# Fitting a helical minibinder to a TolA-like protein

This site on a TolA-like protein from Enterobacterales poses a problem of mixed chemistry. Nonpolar side chains, including a phenylalanine on a helix and a valine on a strand, lie among charged ones, and a binder has to cover the former without leaving the latter short of water or partners.

The target sequence: MVKKTLMLAGFALAIMASTPSYAADEPKATAAGSCDSGSLNDRSERGEQVRAIEAAINARITEPQRWKGKQCRIQLKFARDGMLVQASTSDGDKAYCEALVFAAAKAKFPAFTHPEIFHACKNTRLDMRG

The starting binder, 82 residues forming two helices: GEEEEEELLEELLEELRERRKELYKEREEFAKRFDRLEKLLKNGKSPATMKRMRQEFAAFNDYLARVENFNEAVEEVAEAAQ

Predicted structure:
């Protein structure tokens, strides 16, 4: 439950505030050979795809120096042509995670030109570091 | 017949092509909307600005659901064409 205490201003009922970002409890769909931060140093096409996805997010980060030393885990789901379908964060600095969700929402992600890469990377999990 | 199946497939492909164009246009608009939202949030997180943020993310989540529906349609066509 992510709920903020309502602030009452006199007789008016405050509207319940909720953030659009949601940390999924168990989004661990990563199988052997899937796309995650472990692939960042991989010379395979999968590694190239993961690096391109990370770069697309980083390209949309405003004030990147502000996040130095911060960490956030982000999970992404993609359509076949690279369009983002889902973005969520789970662990990390709350402000940096918010910045990453904004960046992901604005990012232009690479298309999947190879069916094997799409199936491996359509669910991508990144441990982002500022 | 086979001619009717080909006509239905061509209509489906054209519908998917048009949906794809619309989804890309919407993505570009959301990118602009999020740029503006970030600018507003830098000026302060007033109750009005926080309400705007919630509305924008709700609209974006609705958009993402439509992208997922499109992705499912594309997957079905790809499977049928095998």
């Amino acid at each position: 439950m992510v709920k903020k205490t309502l602030m009452l201003a006199g007789f008016a009922l405050a509207i319940m505030a909720s953030t659009p970002s949601y940390a999924a409890d168990e989004p661990k769909a990563t199988a052997a050979g899937s796309c995650d931060s472990g692939s960042l140093n991989d010379r395979s096409e999968r590694g190239e795809q993961v690096r391109a996805i990370e770069a697309a997010i980083n390209a949309r980060i405003t004030e990147p120096q502000r996040w130095k030393g911060k960490q956030c885990r982000i999970q992404l789901k993609f359509a076949r042509d690279g369009m983002l379908v889902q973005a969520s964060t789970s662990d990390g600095d709350k402000a940096y995670c918010e910045a990453l969700v904004f960046a992901a929402a604005k990012a232009k992600f690479p298309a999947f030109t190879h069916p094997e890469i799409f199936h491996a990377c359509k669910n991508t999990r990144l441990d982002m570091r500022g | 017949g086979e001619e009717e199946e080909e006509e239905l497939l061509e209509e489906l492909l054209e519908e998917l092509r048009e949906r794809r164009k619309e989804l890309y246009k919407e993505r570009e608009e959301f990118a602009k909307r999020f740029d503006r939202l970030e600018k507003l949030l830098k000026n302060g997180k007033s109750p009005a600005t926080m309400k705007r943020m919630r509305q924008e993310f709700a609209a974006f989540n609705d958009y993402l659901a439509r992208v997922e529906n499109f992705n499912e349609a594309v997957e079905e066509v790809a499977e049928a064409a095998q």

Nothing here is measured in a lab: the structures are computed, and so is the effect of every replacement. Each design is made from, and compared with, the working design, meaning the best one so far.

## E28W and F57V

Binder Glu28, on the first helix, grazes target Lys108, while Phe57, on the second, rests against target Val101 and Phe102. In this model, E28W with F57V appears to leave the binder about as good at binding.

Trp28 finds no lasting partner, Val57 keeps only Phe102, and binder Leu41 slips off that ring as the pose shifts. A smaller side chain seems tolerable at 57, but neither replacement is kept.

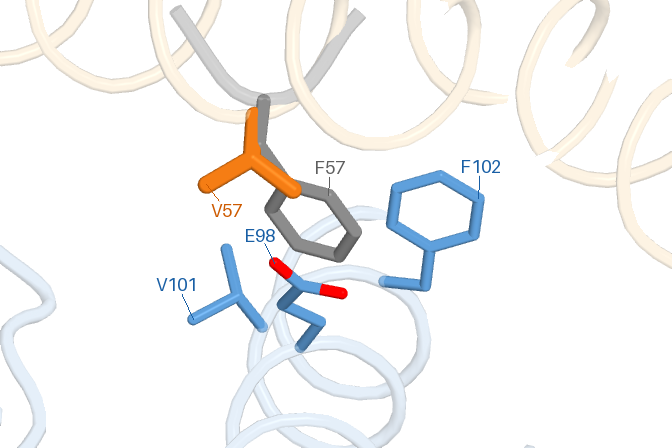
F57V beside target Glu98, Val101 and Phe102, with the old side chain gray, the new one orange and target residues blue. These views use one predicted model apiece and draw its polar contacts as dashes; the text goes by what most predictions agree on, which may be fewer bonds.

## E38R and F57V

F57V now comes with E38R, which replaces a first-helix glutamate that lies against target Phe102 and forms a salt bridge with Lys106. Compared with the working design, this binder shows a large loss of predicted affinity.

It cannot be placed reliably on the target. Since F57V is tolerated in the previous pairing, suspicion falls on Arg38, which would bring positive charge up to a lysine.

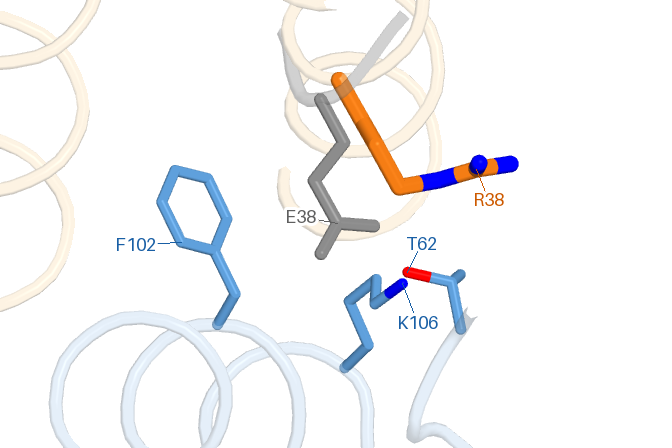
E38R with target Thr62, Phe102 and Lys106.

## E76Q

Binder Glu76, on the second helix, has no stable contact with the target. Set side by side, the E76Q variant and the working design are predicted to bind about equally. Gln76 is just as unengaged, so this charge seems to matter little, and glutamate stays.

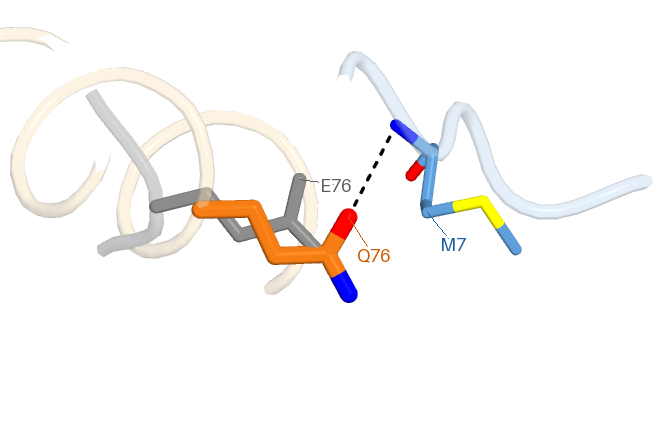
E76Q with target Met7.

## L23A

Binder Leu23, on the first helix, leans on target Met83. The L23A variant is predicted to bind far worse, and no convincing arrangement of the complex emerges. Alanine is probably too short to supply the nonpolar contact that this version of the binder relies on.

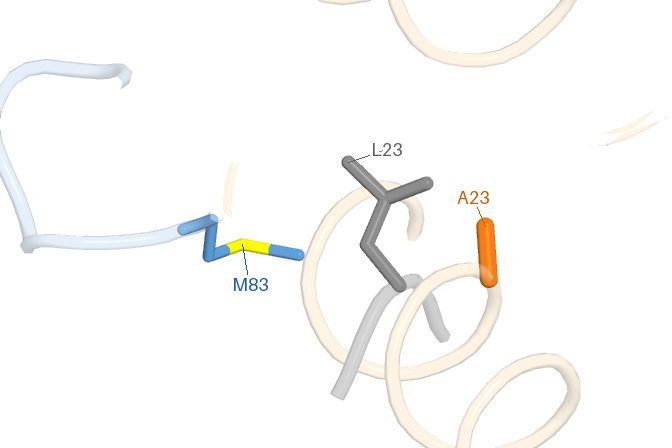
L23A with target Met83.

## D35N

On the binder's first helix, Asp35 makes a salt bridge with target Lys106. In this model, D35N appears to leave binding essentially unchanged. The pose adjusts and Asn35 hydrogen-bonds to the same lysine, suggesting that a neutral polar partner suffices. The working design retains aspartate.

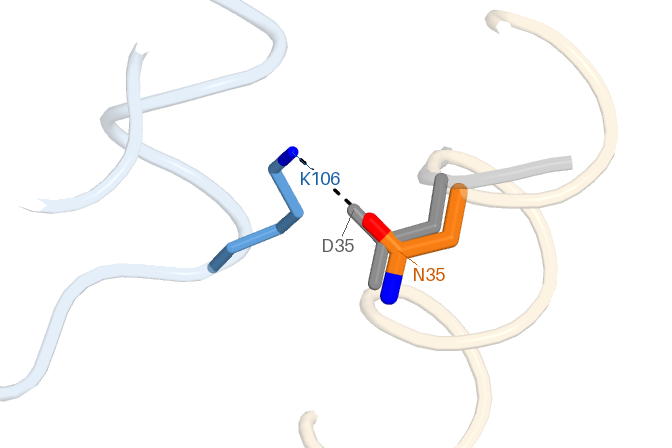
D35N with target Lys106.

## L64F

Binder Leu64, on the second helix, sits against target Leu84, Val85 and Gln86, where a loop becomes a strand. Relative to the working design, the binder carrying L64F shows a steep drop in predicted affinity. Its placement is too uncertain to read contacts from, but a rigid ring may be too bulky here.

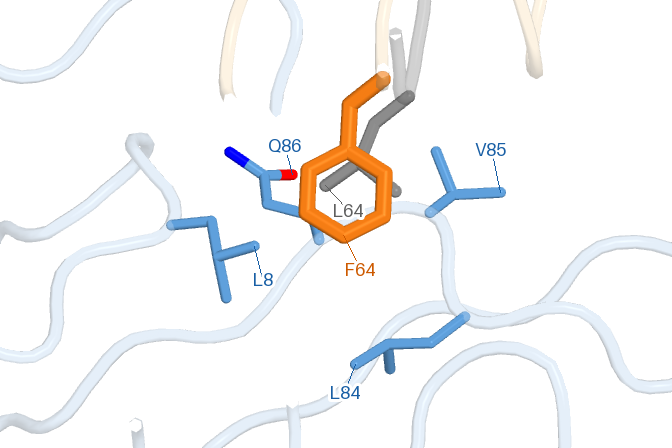
L64F with target Leu8, Leu84, Val85 and Gln86.

## V67A

One turn along, binder Val67 contacts target Met83 and Val85. Between the V67A variant and the working design, the variant is predicted to bind much tighter, and it becomes the new working design.

Ala67 only brushes target Met83, Leu84 and Val85, but the binder resettles: its Tyr24 gains a hydrogen bond to the backbone of target Met83, and its Arg27 comes against target Ala105. Valine may have been propping the surfaces apart.

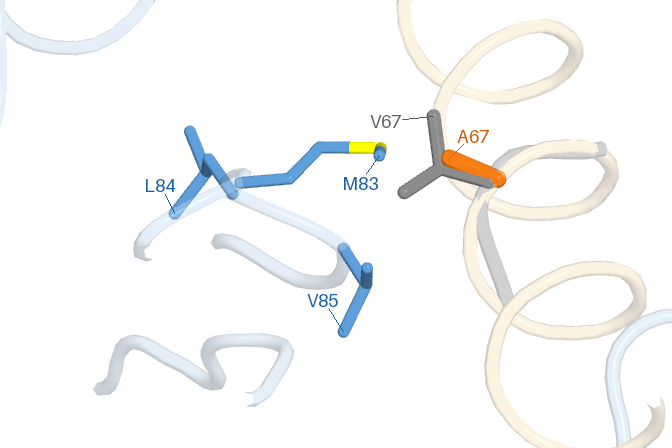
V67A with target Met83, Leu84 and Val85.

## F60I

Binder Phe60, on the second helix, covers target Ala105. The F60I variant is expected to bind far worse, and it finds no dependable pose. Isoleucine is still hydrophobic, so the likely problem is shape, since it branches near the backbone and lacks the ring's reach and flat face.

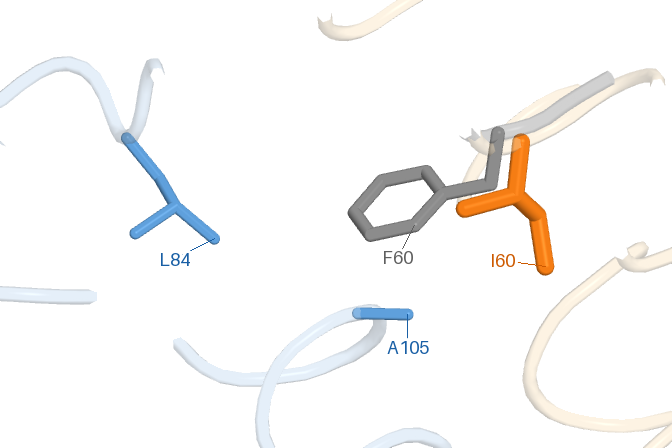
F60I with target Leu84 and Ala105.

## A31D

Binder Ala31, on the first helix, is tucked against target Lys106. In this model, A31D appears to leave the binder much worse at binding.

Asp31 merely skims target Ala105 and Lys106, forming no salt bridge. In the shifted pose, binder Tyr24 loses its bond to the target's Met83 backbone, and binder Lys42 its salt bridge to target Glu63. A carboxylate probably fits poorly in a space suited to a methyl group, even beside a lysine.

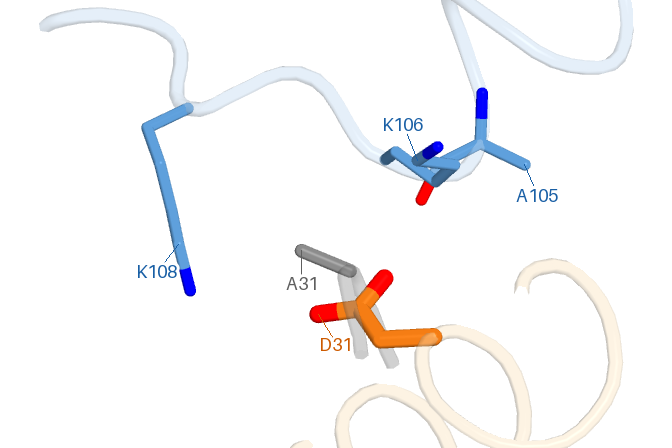
A31D with target Ala105, Lys106 and Lys108.

## F60Y

F60Y adds a hydroxyl to the binder ring that covers target Ala105. Compared with the working design, this binder shows a gain in predicted affinity, and Tyr60 is carried forward.

The ring stays on Ala105. As the pose moves, binder Tyr24 loses its hydrogen bond to the backbone of target Met83, and binder Arg27 those to target Ala104 and Ala105. The contacts do not explain the gain.

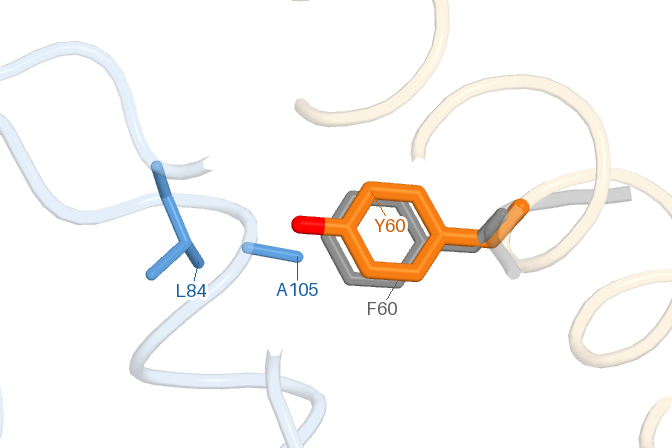
F60Y with target Leu84 and Ala105.

## E38Y and A80I

Binder Glu38 still engages target Phe102 and Lys106, while Ala80, near the end of the second helix, has no regular partner. Set against the working design, the variant with E38Y and A80I is predicted to bind much more weakly.

Tyr38 hydrogen-bonds to target Thr62 and Glu63 instead, and Ile80 remains unengaged. The new bonds may be a poor exchange for the glutamate's contacts, though the two replacements cannot be separated.

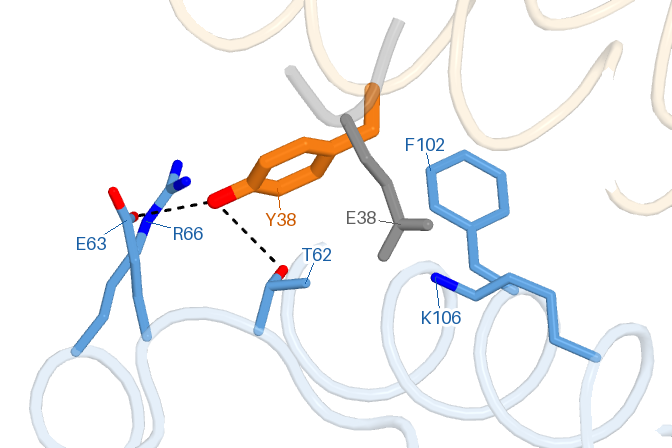
E38Y with target Thr62, Glu63, Arg66, Phe102 and Lys106.

## L12I

Binder Leu12, early in the first helix, makes no persistent contact with the target. The L12I variant is predicted to bind about as well and is not kept. Ile12 grazes target Leu6, and binder Leu23 parts from target Met83 at no apparent cost, so that contact seems dispensable by now.

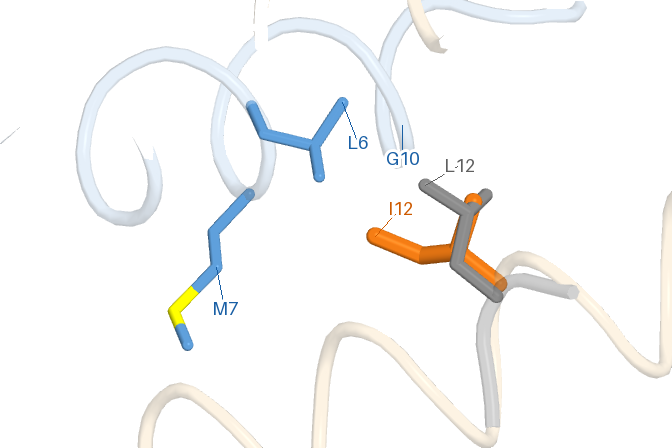
L12I with target Leu6, Met7 and Gly10.

## F57M and A78R

Binder Phe57 now touches target Glu98, Val101 and Phe102, while Ala78, farther along the same helix, has no steady partner. In this model, F57M with A78R appears to leave the binder better at binding, and both join the working design.

Met57 holds Val101 and Phe102, Arg78 lies against target Arg80 despite their like charges, and binder Leu23 again leaves target Met83. Flexible methionine may fit the target helix more easily, and arginines can stack, but neither replacement can be credited alone.

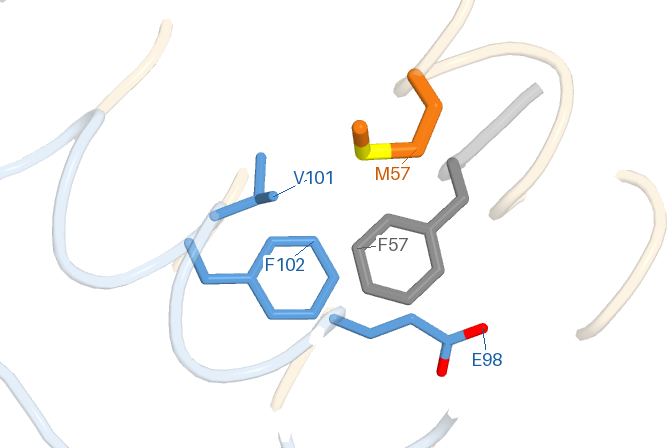
F57M with target Glu98, Val101 and Phe102.

## G1S and D35E

Gly1, at the binder's tip, holds nothing on the target, whereas its Asp35 pairs with target Lys106. Against the working design, the binder carrying G1S and D35E shows little change in predicted affinity, and neither is adopted.

Ser1 stays free. The longer Glu35 lies along Lys106 and forms a salt bridge with target Arg60, while binder Tyr24 comes off target Met83. One ion pair seems to substitute for another.

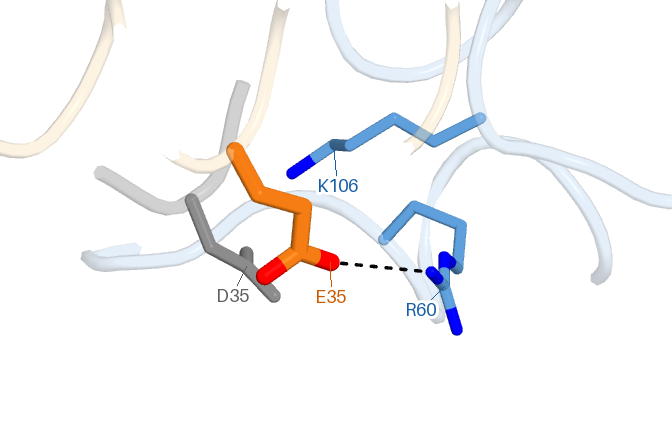
D35E with target Arg60 and Lys106.

## E5D

Binder Glu5, near the start of the first helix, rests on target Lys3. The E5D variant and the working design come out about level in computed binding, so glutamate stays. The shorter Asp5 loses the contact, which suggests that it contributes little.

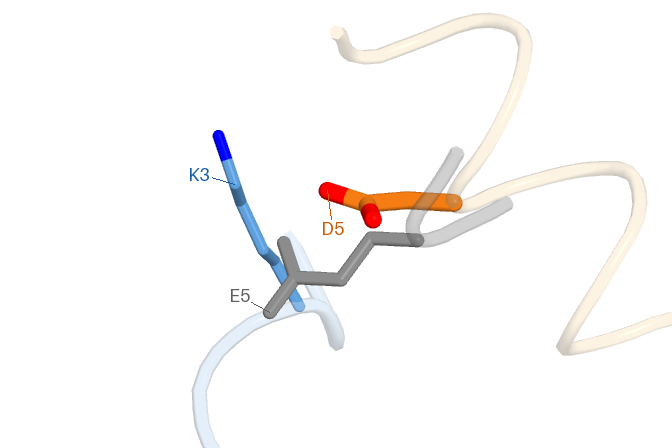
E5D with target Lys3.

## M53K

Binder Met53, early in the second helix, lies against target Glu98. The M53K variant is expected to bind about as well and is set aside. Lys53 keeps the contact and adds a salt bridge, whose benefit may be cancelled by the cost of drawing both charges away from water.

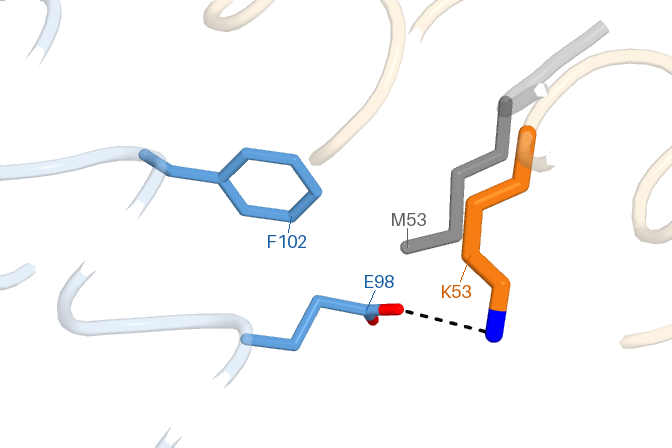
M53K with target Glu98 and Phe102.

## Y60V

Binder Tyr60 sits over target Ala105. In this model, Y60V appears to leave the binder worse at binding.

Val60 meets target Phe102 instead, and the interface rearranges. Binder Phe30 replaces Phe34 on target Ala105, binder Leu64 picks up target Leu84, and binder Leu37 and Glu38 come off Phe102. As with isoleucine, a branched aliphatic side chain seems unable to stand in for the ring.

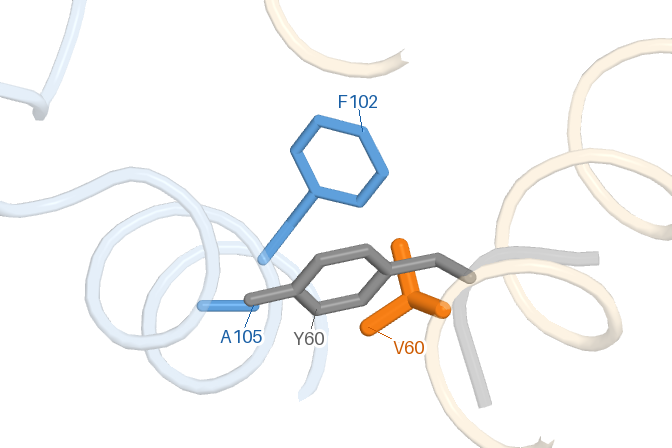
Y60V with target Phe102 and Ala105.

## E28T and K45Y

Binder Glu28 lightly touches target Lys108, and Lys45, in the loop between the binder's helices, sits near the like charge of target Arg66. Compared with the working design, the binder carrying E28T and K45Y shows a large loss of predicted affinity.

Thr28 has no lasting contact. Tyr45 hydrogen-bonds to target Thr62 and, through its backbone, Arg66, and nestles against Arg66, Trp67 and Ala99. The binder takes a different pose, so these local gains may cost it the wider fit, although Thr28 could also contribute.

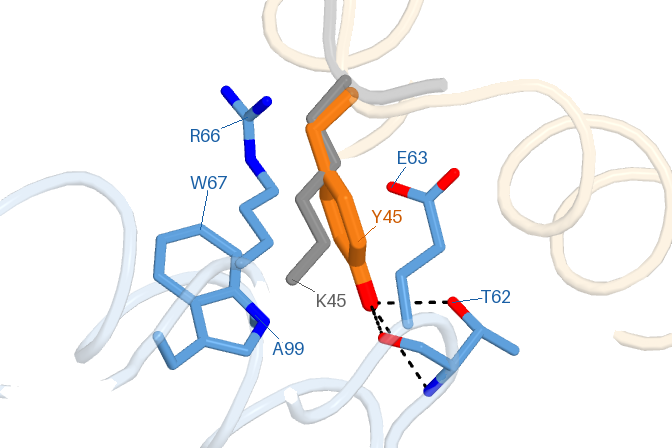
K45Y with target Thr62, Glu63, Arg66, Trp67 and Ala99.

## N61Q and E72D

Neither Asn61 nor Glu72, on the binder's second helix, consistently reaches the target. Side by side, the variant with N61Q and E72D and the working design are predicted to bind much the same.

Gln61 hydrogen-bonds to the backbone of target Ala87, Asp72 brushes target Lys77, and binder Leu64 regains target Leu84. These additions bring no evident benefit, and the pair is not kept.

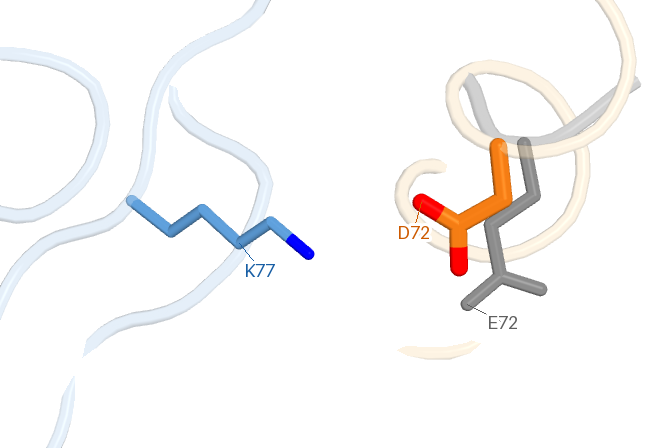
E72D with target Lys77.

## V67A, F60Y, F57M and A78R together

The best design overall carries these four replacements. Its interface is modelled with confidence, and it is predicted to bind far better than the starting binder.

Its sequence: GEEEEEELLEELLEELRERRKELYKEREEFAKRFDRLEKLLKNGKSPATMKRMRQEMAAYNDYLARAENFNEAVEEVREAAQ

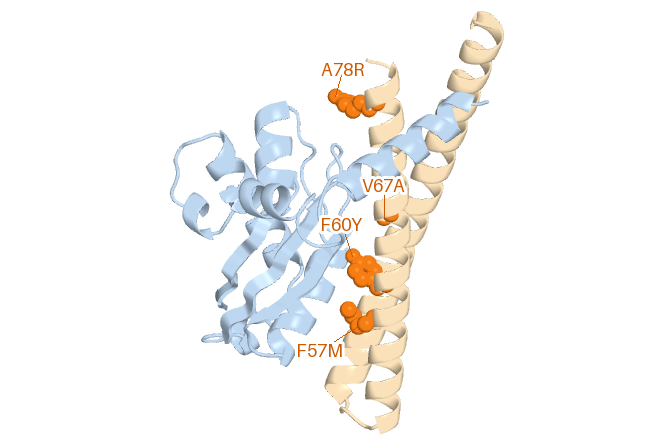
The whole final complex, with the target pale blue, the binder pale orange and side chains that differ from the start as orange spheres.

## What this target wants from a binder

The predictions favor nonpolar cover for the target helix bearing Val101, Phe102 and Ala105, supplied by binder Phe34, Leu37, Leu41, Met57 and Tyr60. Position 60 does best with an aromatic ring, preferably tyrosine, while 57 appears more accommodating. Along target Met83 to Gln86, fit seems to matter more than bulk: binder position 64 prefers leucine to phenylalanine, and 67 prefers alanine to valine. Binder Leu23 is worth keeping, given the alanine result, although its contact later disappears.

Around this core, binder Arg20 and Tyr24 meet target Asp81, and binder Glu38, Lys42, Glu68 and Glu75 pair with target Lys106, Glu63, Lys77 and Arg80, respectively. Glutamate looks safest at 38, though it is only ever replaced alongside another residue, whereas 35 accepts asparagine or glutamate.

The predictions argue against aspartate in place of the binder's small Ala31, against isoleucine or valine at 60, and against combining Thr28 with Tyr45. Extra polar contacts at the rim do not reliably raise predicted affinity, so the fit of the two helices against the target should come first.